The binder covers a patch formed by a helical stretch, a short piece of strand and nearby loops on a thioredoxin-related protein from Alphaproteobacteria. It is a nanobody (VHH), and each design mutates the best sequence so far, called the parent. All structures and binding changes come from a model's assessment of each predicted interface, not from measurement.

Target sequence: MLRSFVLSAAMTVAFFSLAKAETVLLMAEERGCYWCARWTEEIGPIYPKTAVGKTAPLIRYNRRDETPDVLLTNSVRFTPTFILAHDGQEVGRIEGYPGEDFFWALLKSLFTDANIAIDETGKTNDS

Starting nanobody, numbered sequentially rather than by an antibody scheme: QVQLVESGGGVVQPGRSLRLSCAASGFTSGLIFMGWYRQAPGKQRELVARIDIRKGKTNYADSVKGRFTISRDNSKNTMYLQMNSLKPEDTAVYYCAALERLGGGNFELYWGQGTQVTVSS

Modelled complex:
């Protein structure tokens, strides 16, 4: 039986390509966090539909659990804490939730400060 | 303590202009955004315009783009909203808002008392 072991090696190379530059937004939260609940209600349903949310998919974790595989510049002391991470490294954070309108303004400012582009035109589904 | 004092509201006919002012005092170097919000009777408060204090970048609600202009004095203690081509739909109480970073990632959001803008014949 001729099984192509070469295909297995090619799949390994593709795996390295998938580990490319990635931007994510970490949300450190905890049980009983009032402002985490407010964010979840006000922003949560909308976030994945936005250009910002598509550029930096949300990863939620409990502050008391193991931190995602991201190098943080400081420990998490507040919940919610939002950490913009690029290529496995923190590039900025928002400690606390200042309400809906200012949350978006702060998050976009983090992208600008880190020189990470937000594809505003990519929010349309062109085929 | 940060204080925000609005002025310039009033009653005007459709198609006319108003200029709102917001004098800010008592802030430190932690002021990061200022903006104008409005609330019409029976509606939720909505953003009208916002300015990034350090970078000068502006953001507008779609309903006011091309008609309203937010600006800040070079002294950086006064923010303005120039409202041109006013429509009855612009009738609302207009609030000045400011976001200050207090260190340690904490924020303080300040609101003025509001100024009424009425656009009617």
């Amino acid at each position: 039986m001729l099984r192509s072991f070469v295909l297995s090696a090619a799949m390994t190379v593709a795996f390295f390509s998938l580990a490319k530059a990635e931007t994510v937004l970490l949300m450190a939260e905890e049980r009983g966090c009032y402002w985490c609940a407010r964010w979840t209600e006000e922003i949560g349903p909308i976030y994945p539909k936005t250009a910002v949310g598509k550029t930096a998919p949300l990863i939620r974790y409990n502050r008391r659990d193991e931190t995602p595989d991201v190098l943080l510049t400081n420990s998490v002391r507040f919940t919610p804490t939002f950490i913009l991470a690029h290529d496995g490294q923190e590039v900025g954070r928002i400690e606390g939730y200042p309400g809906e309108d200012f949350f978006w303004a702060l998050l976009k400012s983090l992208f600008t400060d880190a020189n990470i582009a937000i594809d505003e035109t990519g929010k349309t589904n062109d085929s | 303590q940060v204080q925000l004092v609005e002025s310039g509201g009033g009653v005007v006919q459709p198609g006319r202009s108003l200029r709102l002012s917001c004098a800010a005092s008592g802030f430190t170097s932690g002021l990061i955004f200022m903006g104008w919000y409005r609330q019409a009777p029976g509606k939720q408060r909505e953003l009208v315009a916002r300015i990034d204090i350090r970078k000068g970048k502006t953001n507008y609600a779609d309903s006011v783009k091309g008609r309203f202009t937010i600006s800040r004095d070079n002294s950086k203690n006064t923010m303005y909203l120039q409202m041109n081509s006013l429509k009855p739909e612009d009738t609302a109480v207009y609030y000045c808002a400011a976001l200050e970073r207090l260190g340690g990632g904490n924020f303080e959001l300040y609101w003025g008392q509001g100024t009424q803008v009425t656009v009617s014949s």

## Design 1: R50→H

The mutation replaces R50 in CDR2, whose contacts are unknown because the starting nanobody cannot be placed reliably on the target. Predicted binding is reduced, and arginine stays. The variant's placement is also uncertain, so no contact explains the result.

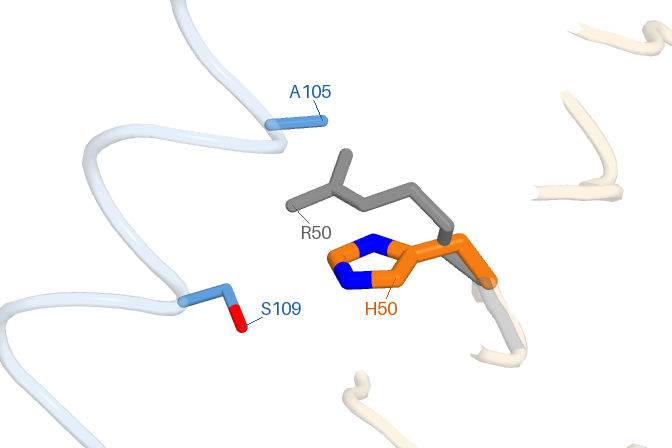
R50→H near target A105 and S109, with the parent laid onto the new pose, the old side chain gray, the new one orange and target residues blue. Here and below, any dashes link polar atoms that lie close in one sampled model; only those that persist from model to model count as bonds in the text.

## Design 2: G104→T and N106→Q

Two CDR3 residues, neither with assignable contacts, become larger. The design underperforms in silico and is dropped. It still lacks a well-defined pose, and the effects of the two mutations cannot be separated.

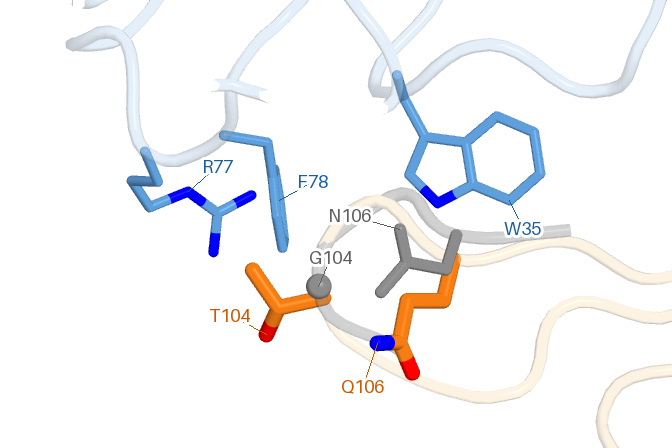
G104→T and N106→Q near target W35, R77 and F78, with the parent laid onto the new pose.

## Design 3: R101→N and F107→W

CDR3 loses a positive charge and gains a larger aromatic ring, again at positions with no known partners. The design is predicted to bind far better and becomes the parent. A defined pose emerges in which W107 hydrogen-bonds to the backbone of target E95 and lies against G96, P98 and L106, while binder N101 makes no consistent contact. Tryptophan's broad ring may anchor the loop, although removing the arginine could also contribute.

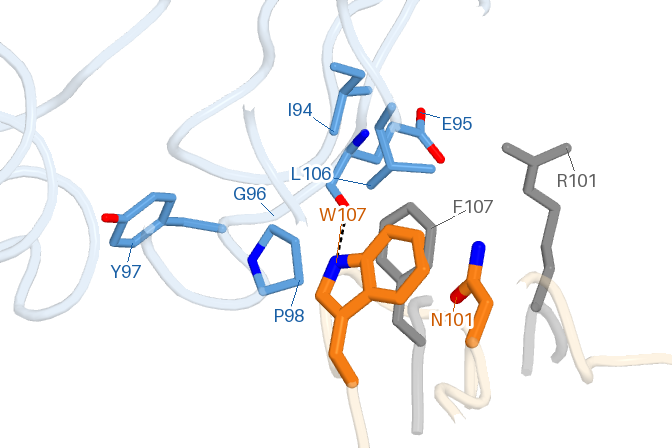
F107→W and R101→N, with target I94 through P98 and L106.

## Design 4: F33→I

In CDR1, isoleucine replaces F33, which rests on target F102, A105 and L106. Predicted binding falls sharply, so F33 is retained. I33 reaches only F102 and A105, and the pose shifts. Binder I32 now meets target A105 and L106, and binder L99 trades P98 for L106. Binder R50 leaves F102, and K55 loses its salt bridge to target D113. The phenyl ring probably fills this hydrophobic patch in a way that keeps the surrounding contacts aligned.

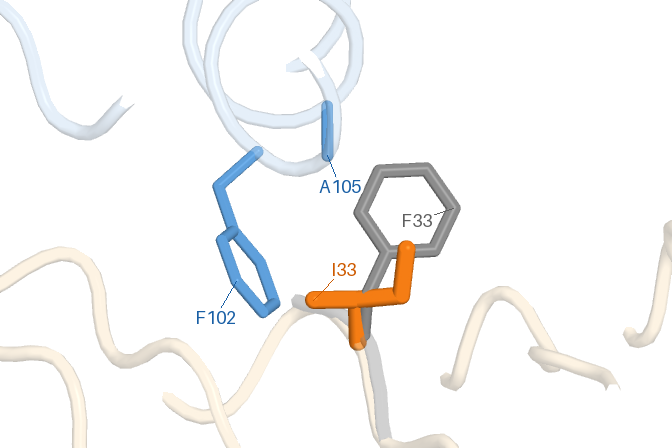
F33→I beside target F102 and A105, with the parent laid onto the new pose.

## Design 5: R50→N

Asparagine replaces R50, which in this parent forms a salt bridge with target D101 and lies along F102 and A105. The variant is expected to be a much weaker binder and is discarded. It can no longer be positioned with confidence. A short, neutral side chain likely cannot supply the reach and charge that suit D101, a limitation histidine would share.

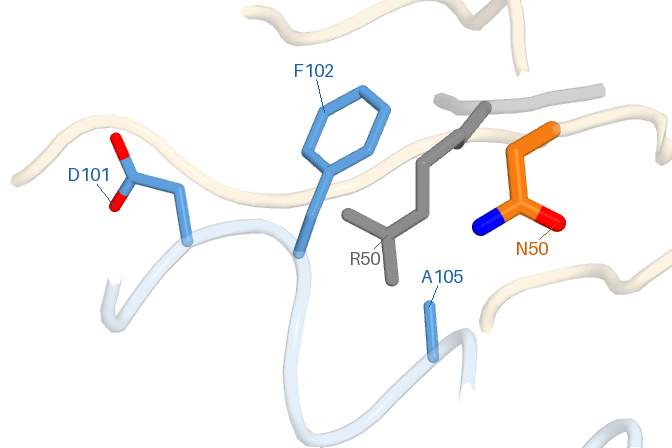
R50→N with target D101, F102 and A105.

## Design 6: G104→S

The mutation adds a small side chain to CDR3 residue G104, which only grazes target F78. This design is predicted to bind worse, and glycine stays. S104 makes fuller contact with F78, so lost packing is not the evident cause. The loop may need glycine's backbone freedom, which would also fit the earlier paired design containing threonine here.

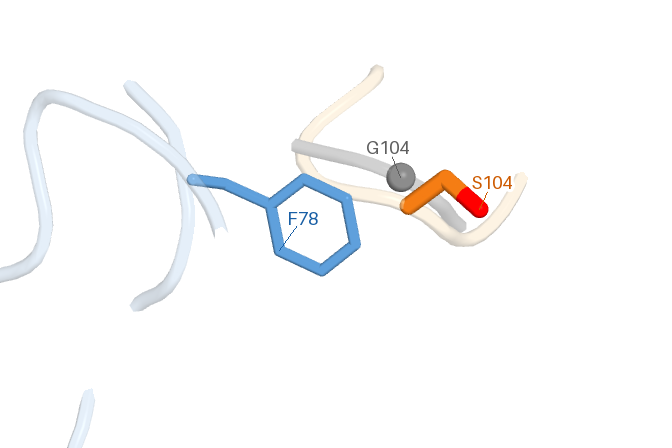
G104→S beside target F78.

## Design 7: W107→Y

Tyrosine replaces W107, which bonds to the target's E95 backbone and covers G96, P98 and L106. Predicted binding is reduced, leaving the parent in place. Y107 preserves these contacts and adds target Y97, so the contacts alone do not explain the loss. The larger indole ring may simply fit this surface more closely.

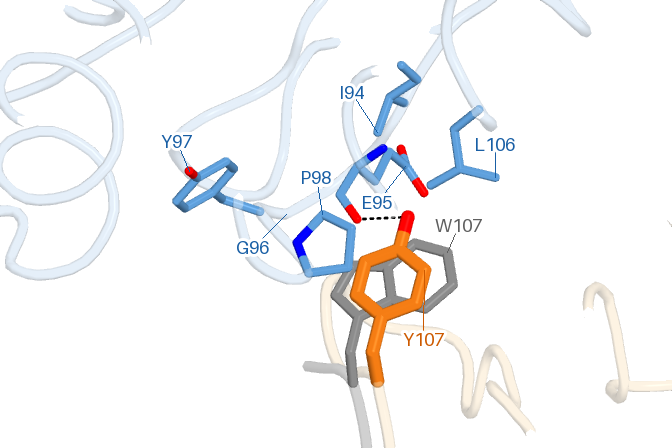
W107→Y with target I94 through P98 and L106.

## Design 8: K57→S

In CDR2, K57 brushes target T112 and is shortened to serine. Predicted binding is essentially unchanged, and the mutation is not kept. S57 has no lasting contact with the target, suggesting that the lysine contributes little.

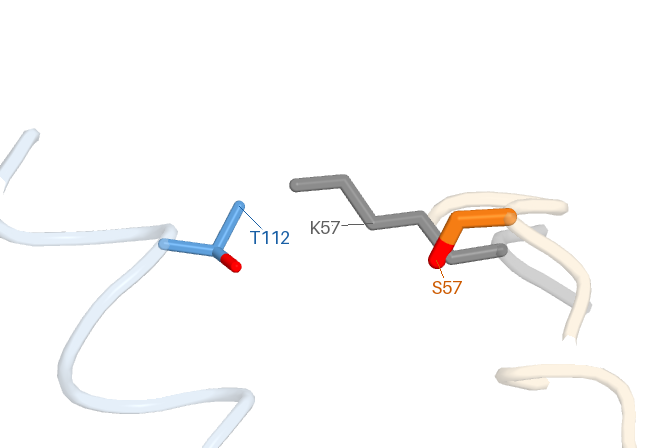
K57→S near target T112.

## Design 9: K57→R

The same lysine, with its marginal contact to target T112, becomes arginine. The design outperforms the parent in silico and replaces it. R57 lies against T112, hydrogen-bonds to target S109 and forms a salt bridge with D113. Its long side chain and branched, charged tip probably engage this polar end of the helix in a way that neither lysine nor serine does.

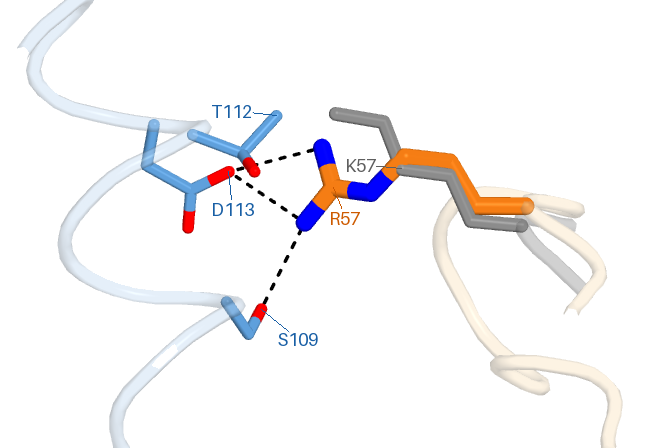
K57→R with target S109, T112 and D113.

## Design 10: L109→T

Binder L109, a CDR3 residue resting on target F102, becomes the smaller threonine. Predicted binding is improved, and the mutation is carried forward. T109 still meets F102, while two framework contacts appear: Y37 hydrogen-bonds to the backbone of target D101, and W111 sits against that residue. A shorter, β-branched side chain may let the framework settle closer.

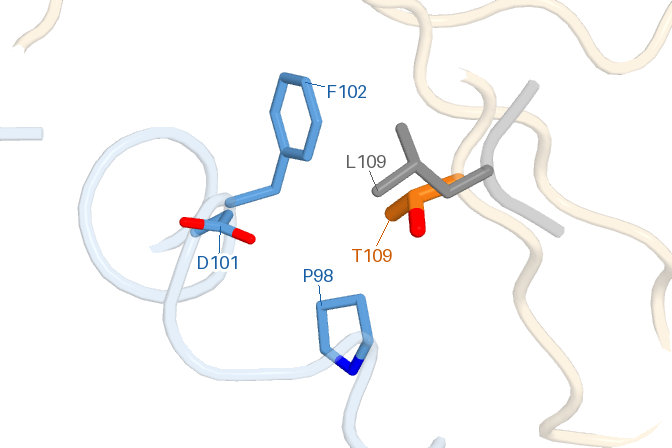
Binder L109→T with target P98, D101 and F102.

## Design 11: D52→E and T109→I

CDR2 residue D52, which scarcely reaches target S109, is lengthened, and binder T109, against target F102, becomes isoleucine. The result is expected to be a stronger binder and becomes the parent. E52 hydrogen-bonds to target S109, and I109 stays on F102. Binder Y37 loses its backbone bond to D101, R45 its salt bridge to D101, and R50 its contact with F102. Glutamate's extra reach, isoleucine's nonpolar surface or both may outweigh these losses.

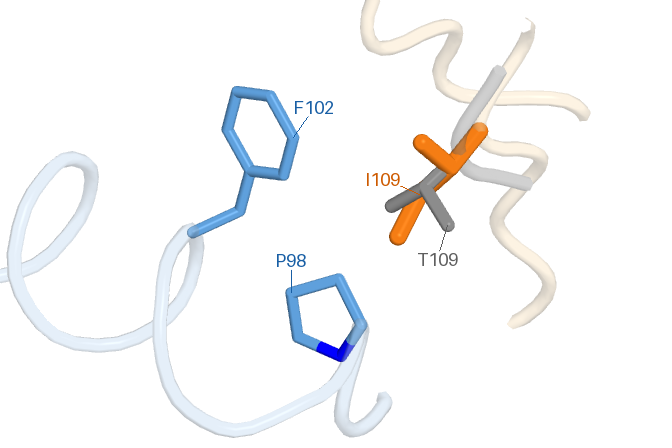
Binder T109→I with target P98 and F102.

## Design 12: F33→W and I109→N

Binder F33, on target F102, A105 and L106, is enlarged, while I109, on F102, turns polar. The design underperforms by a wide margin in silico and is dropped. W33 keeps F102 and A105 but loses L106. N109 remains on F102 and bonds to the backbone of target P98, while binder R57 loses its hydrogen bond to target S109. An oversized ring or the cost of burying an amide could be responsible, but neither mutation is tested alone.

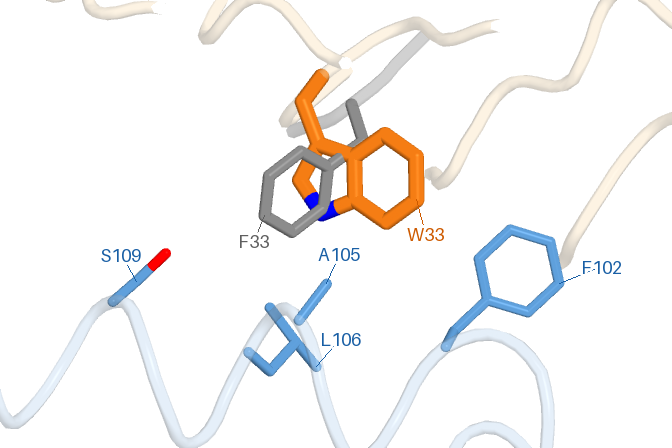
F33→W with target F102, A105, L106 and S109.

## Design 13: K55→A

Alanine replaces K55, a CDR2 residue that forms a salt bridge with target D113. The design is predicted to bind about as well as the parent, which is retained. A55 has no stable contact, and binder L99 picks up target P98. The bridge appears dispensable, perhaps because R57 also pairs with D113.

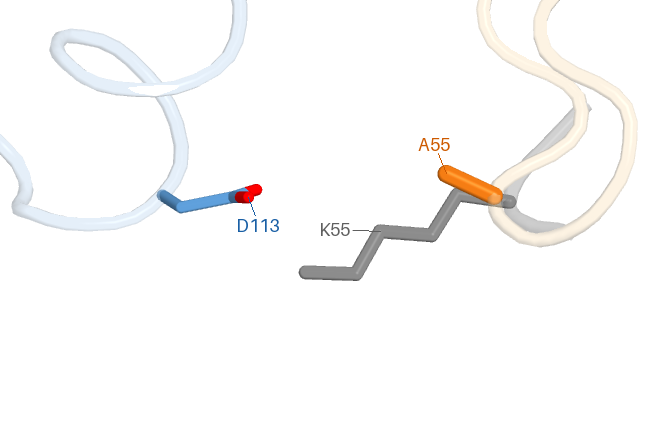
K55→A near target D113.

## Design 14: K55→R

The lysine paired with target D113 now becomes arginine. Predicted binding stays about level, and lysine is kept. R55 forms the same salt bridge. Together with the alanine variant, this suggests that charge matters little at this position.

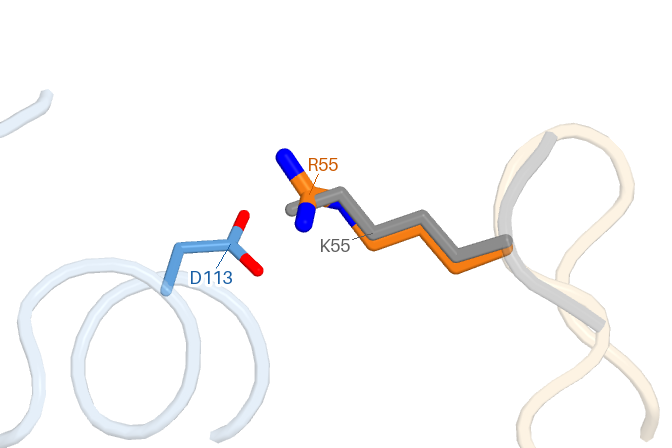
K55→R near target D113.

## Design 15: E52→R

This mutation reverses the charge of E52, which hydrogen-bonds to target S109. The variant is predicted to bind worse and is set aside. R52 forms a salt bridge with target D113, but binder K55 loses its own bridge there, and R57 loses its bond to S109. Another long, positive side chain probably competes with its neighbours for the same partners.

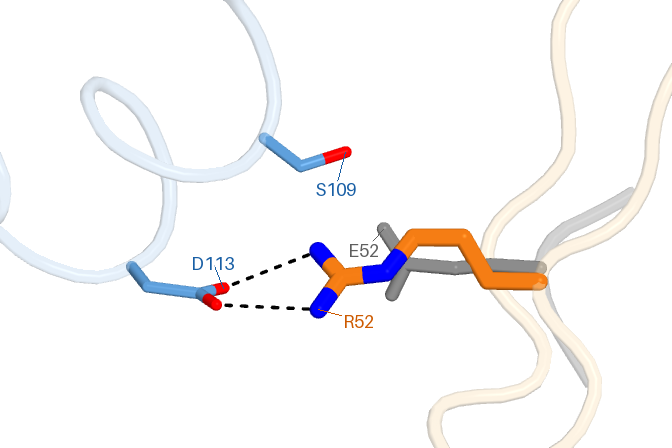
E52→R with target S109 and D113.

## Design 16: E52→Q and I109→L

Binder E52, bonded to target S109, loses its charge, and I109, on target F102, returns to leucine. Predicted binding is reduced, so neither mutation is adopted. Both new residues preserve those contacts, while binder L99 moves from target L106 to P98. A less suitable leucine shape would agree with design 10, although the lost charge may also matter.

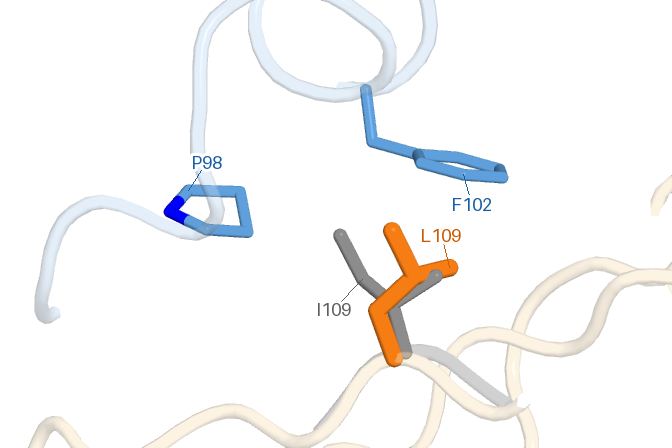
Binder I109→L with target P98 and F102.

## The best design and what the target favors

Design 11 is the best overall and is predicted to bind far better than the start, with a confidently modelled interface. It carries D52→E, K57→R, R101→N, F107→W and L109→I.

Final sequence: QVQLVESGGGVVQPGRSLRLSCAASGFTSGLIFMGWYRQAPGKQRELVARIEIRKGRTNYADSVKGRFTISRDNSKNTMYLQMNSLKPEDTAVYYCAALENLGGGNWEIYWGQGTQVTVSS

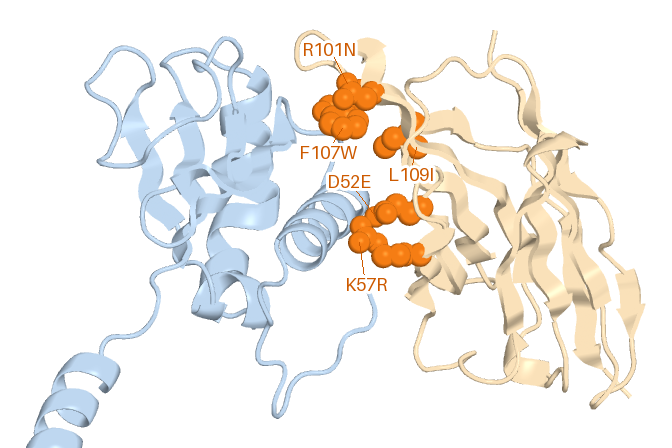
The whole final complex, with the target pale blue, the binder pale orange and side chains that differ from the start as orange spheres.

The predictions favor a closely fitted hydrophobic centre. Binder F33 covers target F102, A105 and L106, supported by L99, while W107 spans the target's G96 to P98 loop and bonds to the E95 backbone. At binder position 109, a β-branched threonine or isoleucine appears to suit target F102.

Around this centre, they favor long polar side chains: R50 pairs with target D101, which framework Y37 also engages, and R57 reaches target S109, T112 and D113. Glutamate at binder position 52 bonds to S109 as well, though its advantage over aspartate is not isolated. Position 55 tolerates lysine, arginine or alanine.

The predictions argue against swapping binder F33 for isoleucine or W107 for tyrosine, shortening R50, adding a side chain at G104, placing arginine at position 52, and combining W33 with N109. Fit appears to matter more than added contacts, since several variants gain one and are still predicted to bind worse.